Antibody Fv design against the adenylate cyclase Ras-associating domain

The target was the Ras-associating domain of Lachancea kluyveri adenylate cyclase: RRYAIRIFNIDDTFTTLSCTPNTTLQDMMPQLKRKFNVGQGSYQVSLKVGKLSKILRPTAKPILIQRRLLLLNGYLKSDPL

The starting Fv, numbered sequentially along each chain, was: VH: EVQLVQSGAEVKKPGSSVKVSCKASGGSFEWAAFSWVRQAPGQGLEWMGGIFVFFDYVNYAQKFQGRVTITADESTSTAYMELSSLRSEDTAVYYCARKDFLPTEPSDSWGQGTLVTVSS VL: NFMLTQPHSVSESPGKTVTISCTRSSGSITSNNVYWYQQRPGSAPTTVIYRNKKRPSGVPDRFSGSIDSSSNSASLTISGLKTEDEADYYCQSYDLSTGSNVFGGGTKLTVL

Here is the predicted structure of the unmutated complex.
């Protein structure tokens, strides 16, 4: 089963990737580097939800994270902790 | 469904520190929030602080700021609370409590409590 | 910071209905969800109401929660009182200004 995920650059441009729930950021990194036309090096992907942020590990699975955040959307606004 | 098991009771001297553990089984540890709540003998519930594990986002009650440290270890599914510079008024049962952020059944779970006695 | 004020104690006979109030001292009670916890002697608290009025699985429908914005309060109502309902009850809400949780002082329910 394949899903679409949107990844943003620091300039707020984005690209959309097709992946599975088991696809890791490490799996996606070569394609991200090509689509954003960036050079060789280490790059990080961070997740931002309001003022909360997390630098994701290379083993992170973005589709699973996206699903969880969609389920949590209203809850975090009402009961932050 | 989610069970929280806390470390055993402790007897401490004033000025020392205590670290209480809260091991979770069941549910998602990564997407949980854990609160630490204490209850002095014959008194009500007092919130000390909490952590949202995924973001490593910690809030402390102002009263405990500077004396409490709350952490979580995802690899062992264990939340921790450490309280330093203990005083006799810190004698209490310390509870961990977990909220699941699933909107269909966000049930709270509480640990069994850990009695910390501070005496000279 | 705001405070949540509860009556110190309430009592009522089996089969009757009791209401426990939880009044917020500043800011609106509707700003954040209210939770209710039951604590029997010698036991850890358990949740009986979450997000103002919802019941966790296993909590009888004779427990209900409500919000009254005009009195700036939340209420826990227990109908058909049973002796096993004898416990301490705490309300709790979130204080957005300090990023902290606030518990009410607790109410001892006696079922006579």
């Amino acid at each position: 089963r394949r899903y679409a995920i949107r990844i943003f650059n620091i300039d707020d441009t984005f690209t959309t990737l097709s992946c599975t729930p088991n696809t890791t950021l490490q799996d996606m990194m070569p394609q991200l580097k090509r689509k954003f036309n960036v050079g060789q090096g280490s790059y990080q992907v961070s997740l931002k939800v309001g003022k909360l942020s997390k630098i994701l590990r290379p083993t992170a699975k973005p589709i699973l994270i996206q699903r969880r955040l969609l389920l949590l959307n209203g809850y975090l606004k009402s009961d932050p902790l | 469904e989610v069970q929280l098991v806390q470390s055993g009771a402790e007897v401490k001297k004033p000025g020392s520190s205590v670290k209480v553990s809260c091991k979770a089984s069941g549910g998602s540890f990564e997407w949980a929030a854990f609160s630490w709540v204490r209850q002095a003998p014959g008194q009500g519930l007092e919130w000390m602080g909490g952590i949202f594990v995924f973001f490593d986002y910690v809030n402390y009650a102002q009263k405990f700021q500077g004396r409490v440290t709350i952490t979580a270890d995802e690899s062992t599914s264990t939340a921790y609370m450490e309280l330093s510079s203990l005083r006799s008024e810190d004698t209490a049962v310390y509870y961990c409590a977990r909220k699941d952020f699933l909107p269909t059944e966000p049930s709270d779970s509480w640990g069994q409590g850990t009695l910390v006695t501070v005496s000279s | 910071n705001f405070m949540l004020t509860q009556p110190h104690s309430v009592s009522e006979s089996p089969g009757k209905t009791v209401t426990i109030s939880c009044t917020r001292s500043s800011g609106s009670i509707t700003s954040n969800n209210v939770y209710w916890y039951q604590q029997r002697p010698g036991s850890a608290p358990t949740t009986v109401i979450y997000r103002n009025k919802k019941r966790p699985s296993g909590v009888p429908d004779r427990f209900s929660g409500s919000i009254d914005s005009s009195s700036n309060s939340a209420s826990l109502t227990i109908s058909g009182l049973k002796t096993e309902d004898e416990a301490d009850y705490y309300c709790q809400s979130y204080d957005l200004s300090t990023g902290s949780n606030v518990f009410g002082g607790g109410t001892k329910l006696t079922v006579l």

Every structure here was predicted, and every binding outcome was inferred from those structures rather than measured.

Trial 1, heavy F54E + light Y94V, left predicted binding equally poor. It exchanged aromatic rings in CDR-H2 and CDR-L3 for an acid and a small branched side chain. Neither this variant nor the starting design docked reliably, and the start remained the current lead.

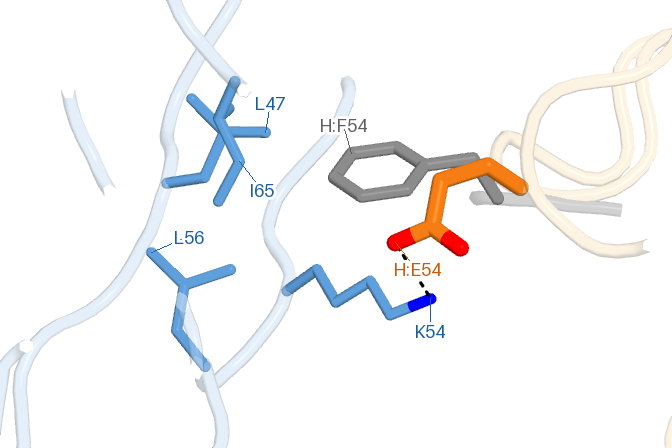
Heavy F54E near target Leu47, Lys54, Leu56 and Ile65, with the old side chain gray, the new one orange and target residues blue. The close-ups each come from a single predicted structure, whose polar contacts are dashed; the discussion ignores those that don't recur across predictions.

Trial 2, heavy Y57S + K99G + P103S, had a neutral predicted effect. Trimming side chains in CDR-H2 and CDR-H3, and probably loosening the latter loop, produced no trustworthy pose.

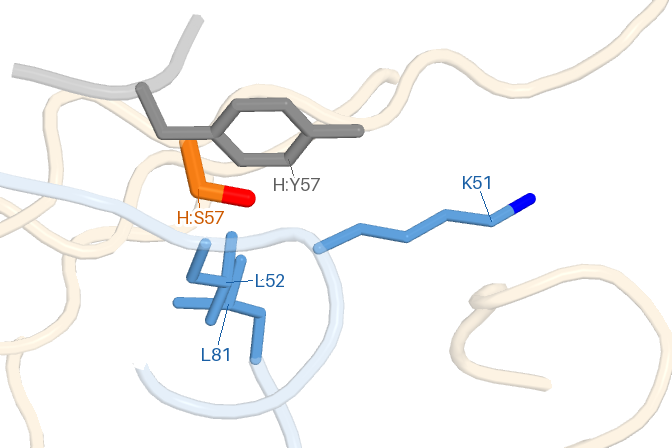
Heavy Y57S with target Lys51, Leu52 and Leu81.

In trial 3, heavy F54L + D100M was predicted to bind no better. Leucine kept heavy position 54 nonpolar and methionine removed a CDR-H3 charge, but the antibody's placement stayed uncertain.

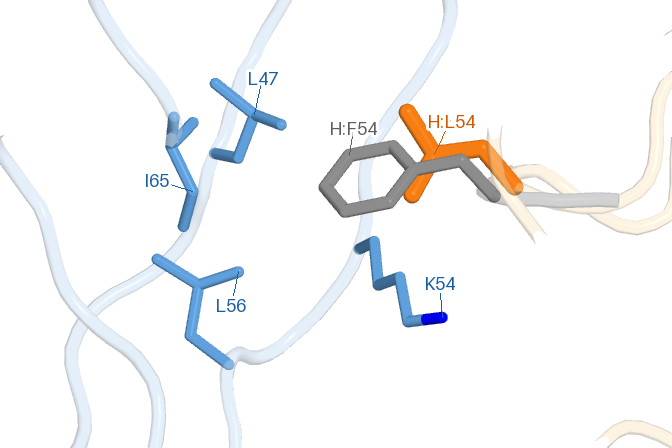
Heavy F54L with target Leu47, Lys54, Leu56 and Ile65.

Trial 4 combined heavy F52L + heavy F101E + light N101E, with no predicted gain. Two rings were gone and each CDR3 had acquired an acid, but there were no dependable contacts to interpret.

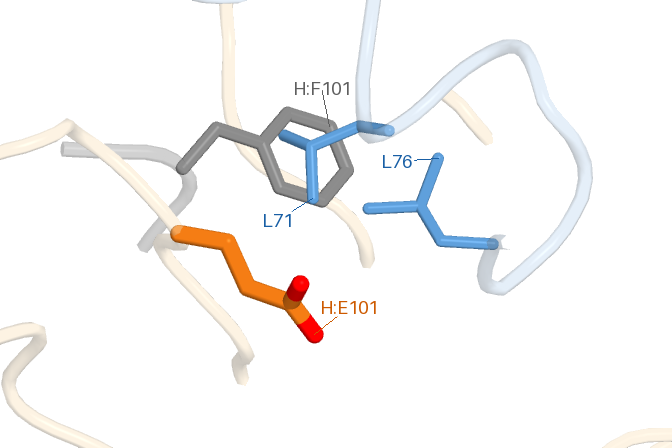
Heavy F101E near target Leu71 and Leu76, with the old binder overlaid on the new pose.

Heavy F55S + light N101W, trial 5, gave an equally poor predicted binder. Removing an aromatic from CDR-H2 while adding one to CDR-L3 left the binding mode unresolved.

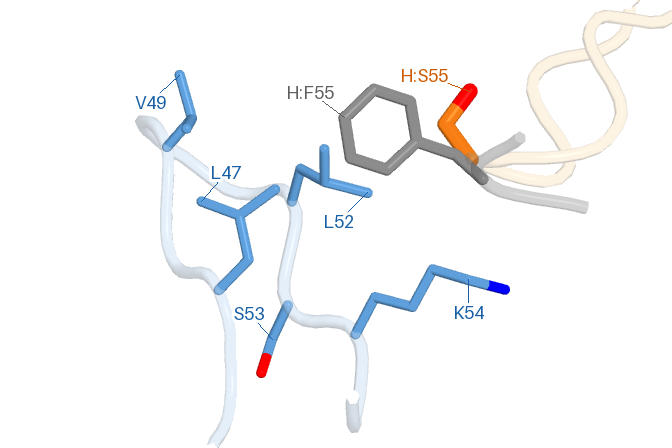
Heavy F55S with target Leu47, Val49, Leu52, Ser53 and Lys54.

Trial 6, heavy P103S + light N32D + light N33Y, was predicted neither to boost nor to diminish binding. A new acid and ring in CDR-L1, with one proline fewer in CDR-H3, yielded no credible complex.

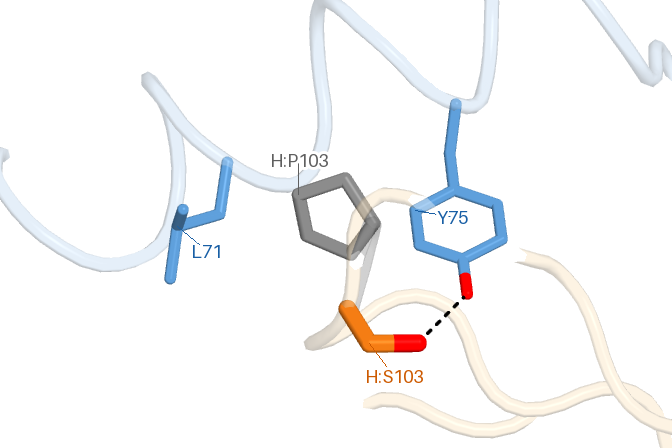
Heavy P103S beside target Leu71 and Tyr75.

With heavy Y57E + D100P in trial 7, predicted binding was unchanged. The swaps added negative charge to CDR-H2 and replaced a CDR-H3 acid with rigid proline, without settling the antibody on the target.

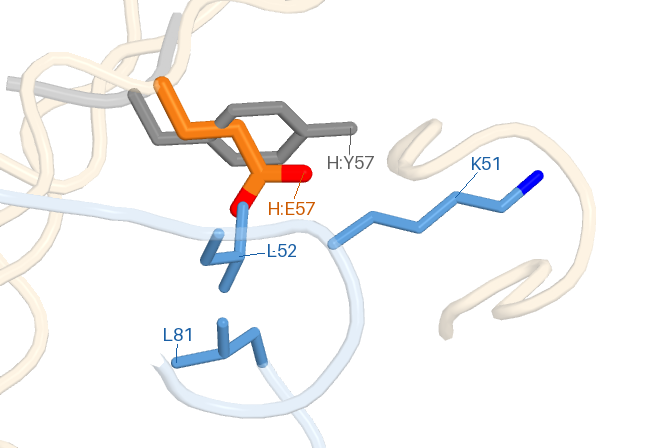
Heavy Y57E with target Lys51, Leu52 and Leu81.

Trial 8, heavy F101I + light N33Y, made no predicted difference. With a branched hydrophobe in CDR-H3 and a bulkier residue in CDR-L1, docking was still unreliable, so the starting design remained the current lead.

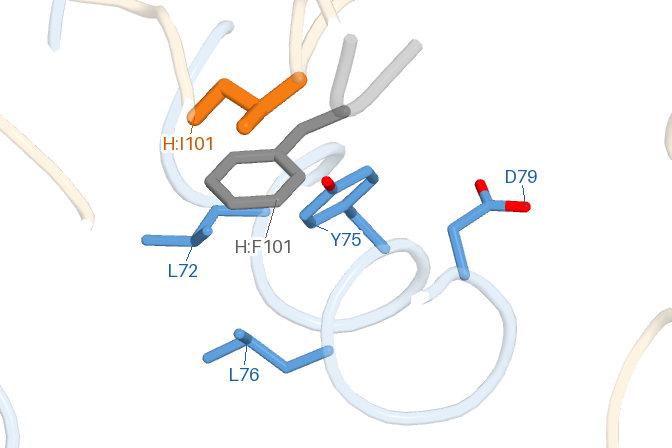
Heavy F101I with target Leu72, Tyr75, Leu76 and Asp79.

Trial 9, heavy F52L + heavy Y57N + light L96S, was predicted to stabilize the complex and became the current lead. A credible pose emerged in which heavy Asn57 rested against target Leu52, and heavy Leu52 grazed target Leu52 and Leu76. Light Ser96 made no consistent contact.

Smaller CDR-H2 side chains may have let the loop fit against these leucines, but no swap could be credited alone. Heavy F52L had not helped in trial 4, nor had serine or glutamate at heavy position 57, each alongside other swaps.

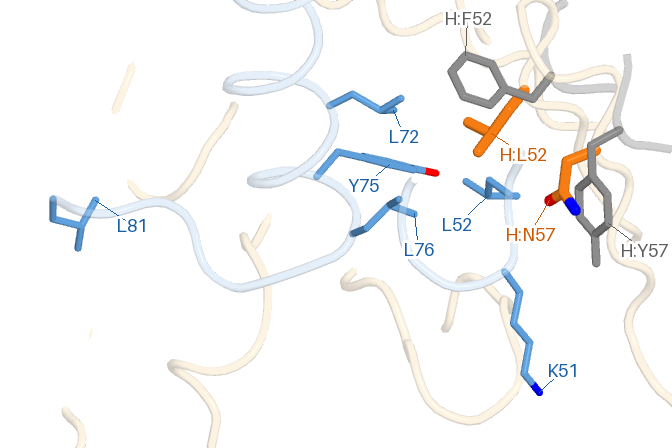
Heavy F52L + Y57N with target Lys51, Leu52, Leu72, Tyr75, Leu76 and Leu81.

In trial 10, heavy V58I + light G99D was predicted to bind more tightly, and both swaps were kept. Light Gly99 had made no stable contact, whereas aspartate formed a salt bridge with target Lys51. Heavy position 58 did not engage the target as either valine or isoleucine, although nearby heavy Leu52 now sat firmly against target Leu52 and Leu76. The charge pair and the closer hydrophobic fit were both plausible contributors.

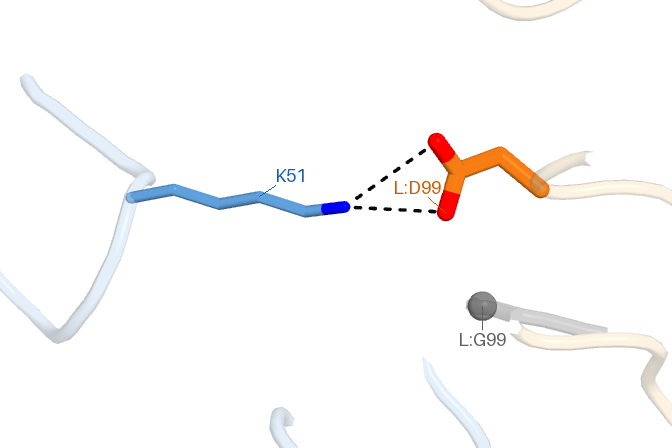
Light G99D beside target Lys51.

For trial 11, heavy K99V + light Y94V, the predicted effect was negative, and the current lead stood. Heavy Lys99 had lain against target Leu81 and hydrogen-bonded to its backbone. Valine, short and lacking a side-chain donor, only brushed target Tyr75. Light Tyr94 had covered target Pro80 and Leu81, while valine there met Asp79 and Pro80.

Elsewhere, heavy Leu52 lost its packing with target Leu76, heavy Phe54 with Ile65, and heavy Asn59 with Leu81. New contacts, including a salt bridge from heavy Glu30 to target Arg57, apparently did not compensate. Poorer coverage of nonpolar surface was a possible cause, though the two swaps were not separated.

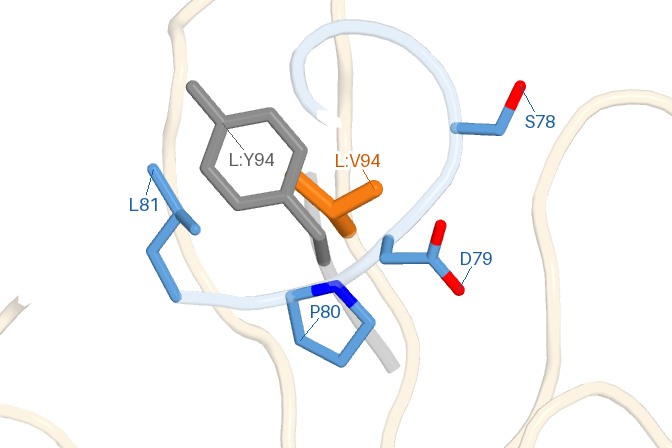
Light Y94V with target Ser78, Asp79, Pro80 and Leu81.

Trial 12, heavy K99G + heavy F101E + light N101E, was predicted to destabilize the complex severely and was discarded. No reliable pose survived. In the current lead, heavy Phe101 lay against target Tyr75, Asp79 and Pro80, while heavy Lys99 and light Asn101 both hydrogen-bonded to the backbone of target Leu81. Removing a ring and a positive charge while adding two acids near target Asp79 probably cost packing and introduced repulsion.

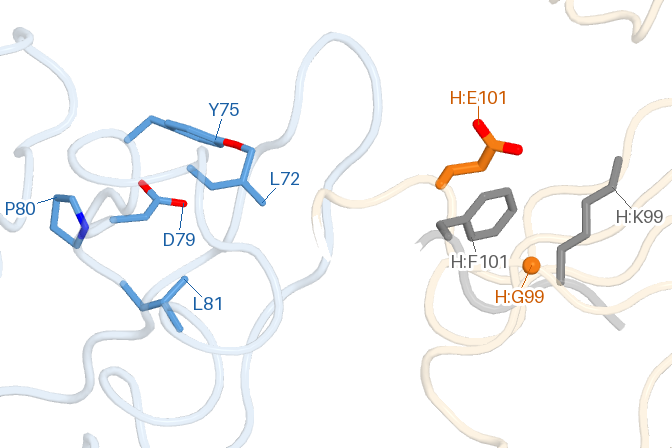
Heavy F101E + K99G with target Leu72, Tyr75, Asp79, Pro80 and Leu81.

Heavy L102I + light Y94R, trial 13, gave a better predicted binder, which became the current lead. Heavy Leu102 had only skimmed target Arg68 and Leu72, whereas isoleucine settled against Arg68. Light Arg94 retained the tyrosine's contacts with target Pro80 and Leu81, added Asp79, and hydrogen-bonded to the backbone of Leu76 and Asp79. Arginine's reach and multiple donors may suit these carbonyls better than tyrosine or valine, though the swap was not tested alone.

Heavy Ser35 also gained a hydrogen bond to the target Leu81 backbone, heavy Pro106 met target Tyr75, and light Asn33 paired backbone to backbone with target Ser78. Heavy Asn59 and Lys99 both let go of target Leu81, suggesting that the lysine's contacts were dispensable in this setting.

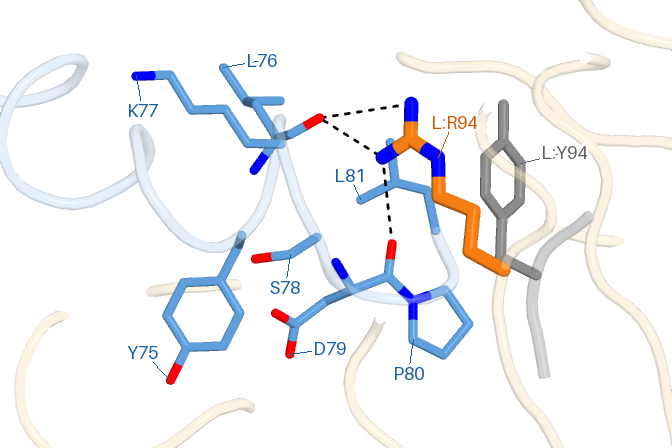
Light Y94R with target residues Tyr75 through Leu81.

In trial 14, heavy W31E + light S31N was predicted to diminish binding sharply, and neither swap was kept. Heavy Trp31 had spanned Ile65, Arg68, Leu69 and Leu72 on a target helix. Glutamate kept only Arg68, forming a salt bridge with it. Light Ser31 had faintly touched target Ser78, and asparagine made no lasting contact.

Heavy Ala33, Leu52 and Phe54 also lost packing with target Leu81, Leu52 and Ile65, respectively. Gains elsewhere, including a salt bridge from heavy Glu74 to target Arg57, did not rescue the design. Loss of the broad indole surface was the likeliest explanation.

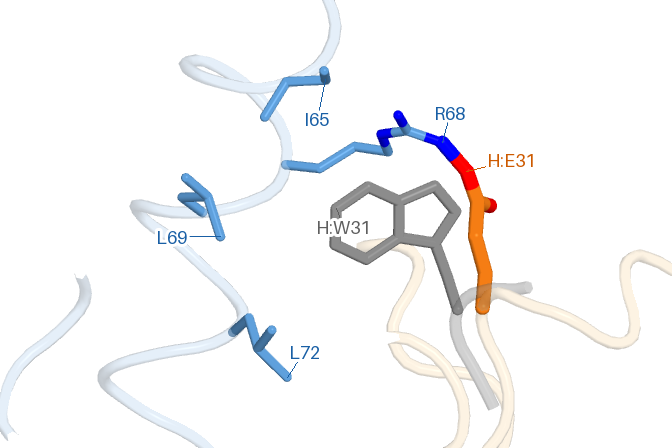
Heavy W31E with target Ile65, Arg68, Leu69 and Leu72.

The best design came from trial 13 and carried heavy F52L + Y57N + V58I + L102I and light Y94R + L96S + G99D. It was a far better predicted binder than the start, with an interface modelled at moderate confidence.

Its sequence was: VH: EVQLVQSGAEVKKPGSSVKVSCKASGGSFEWAAFSWVRQAPGQGLEWMGGILVFFDNINYAQKFQGRVTITADESTSTAYMELSSLRSEDTAVYYCARKDFIPTEPSDSWGQGTLVTVSS VL: NFMLTQPHSVSESPGKTVTISCTRSSGSITSNNVYWYQQRPGSAPTTVIYRNKKRPSGVPDRFSGSIDSSSNSASLTISGLKTEDEADYYCQSRDSSTDSNVFGGGTKLTVL

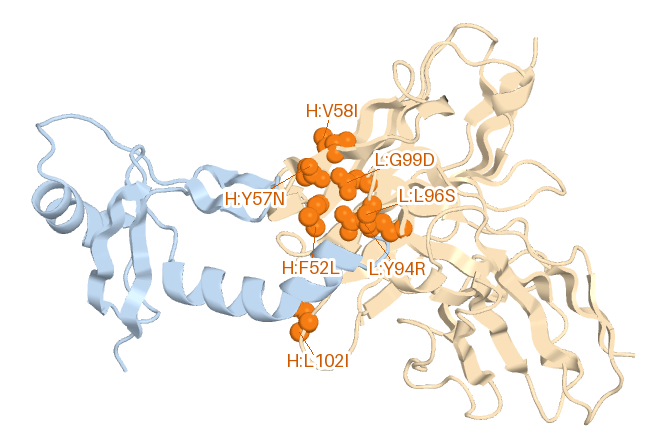
The whole final complex, with the target pale blue, the binder pale orange and side chains that differ from the start as orange spheres.

Overall, the predictions favored broad nonpolar contact with the target's helix and neighboring strands. Heavy Trp31 covered the helix face, heavy Phe54 and Phe55 lay against target Leu47 and Lys54, and heavy Phe101 met target Leu72, Tyr75 and Leu81. Beside target Leu52, smaller leucine and asparagine at heavy positions 52 and 57 belonged to the favored combination, as did isoleucine at heavy position 102 against target Arg68.

Around target Asp79 to Leu81, the predictions favored hydrogen-bond donors and positive charge. Light Arg94, light Asn101 and heavy Ser35 engaged the backbone, while light Asn33, Tyr35 and Arg51 surrounded target Asp79. An acid at light position 99 accompanied a predicted gain, although its bridge to target Lys51 was not among the final contacts.

The predictions disfavored combinations that put acids at heavy and light positions 101, shortened heavy position 99 and light position 94 to valine, or traded heavy Trp31 for a charge. New salt bridges did not appear to make up for lost hydrophobic packing.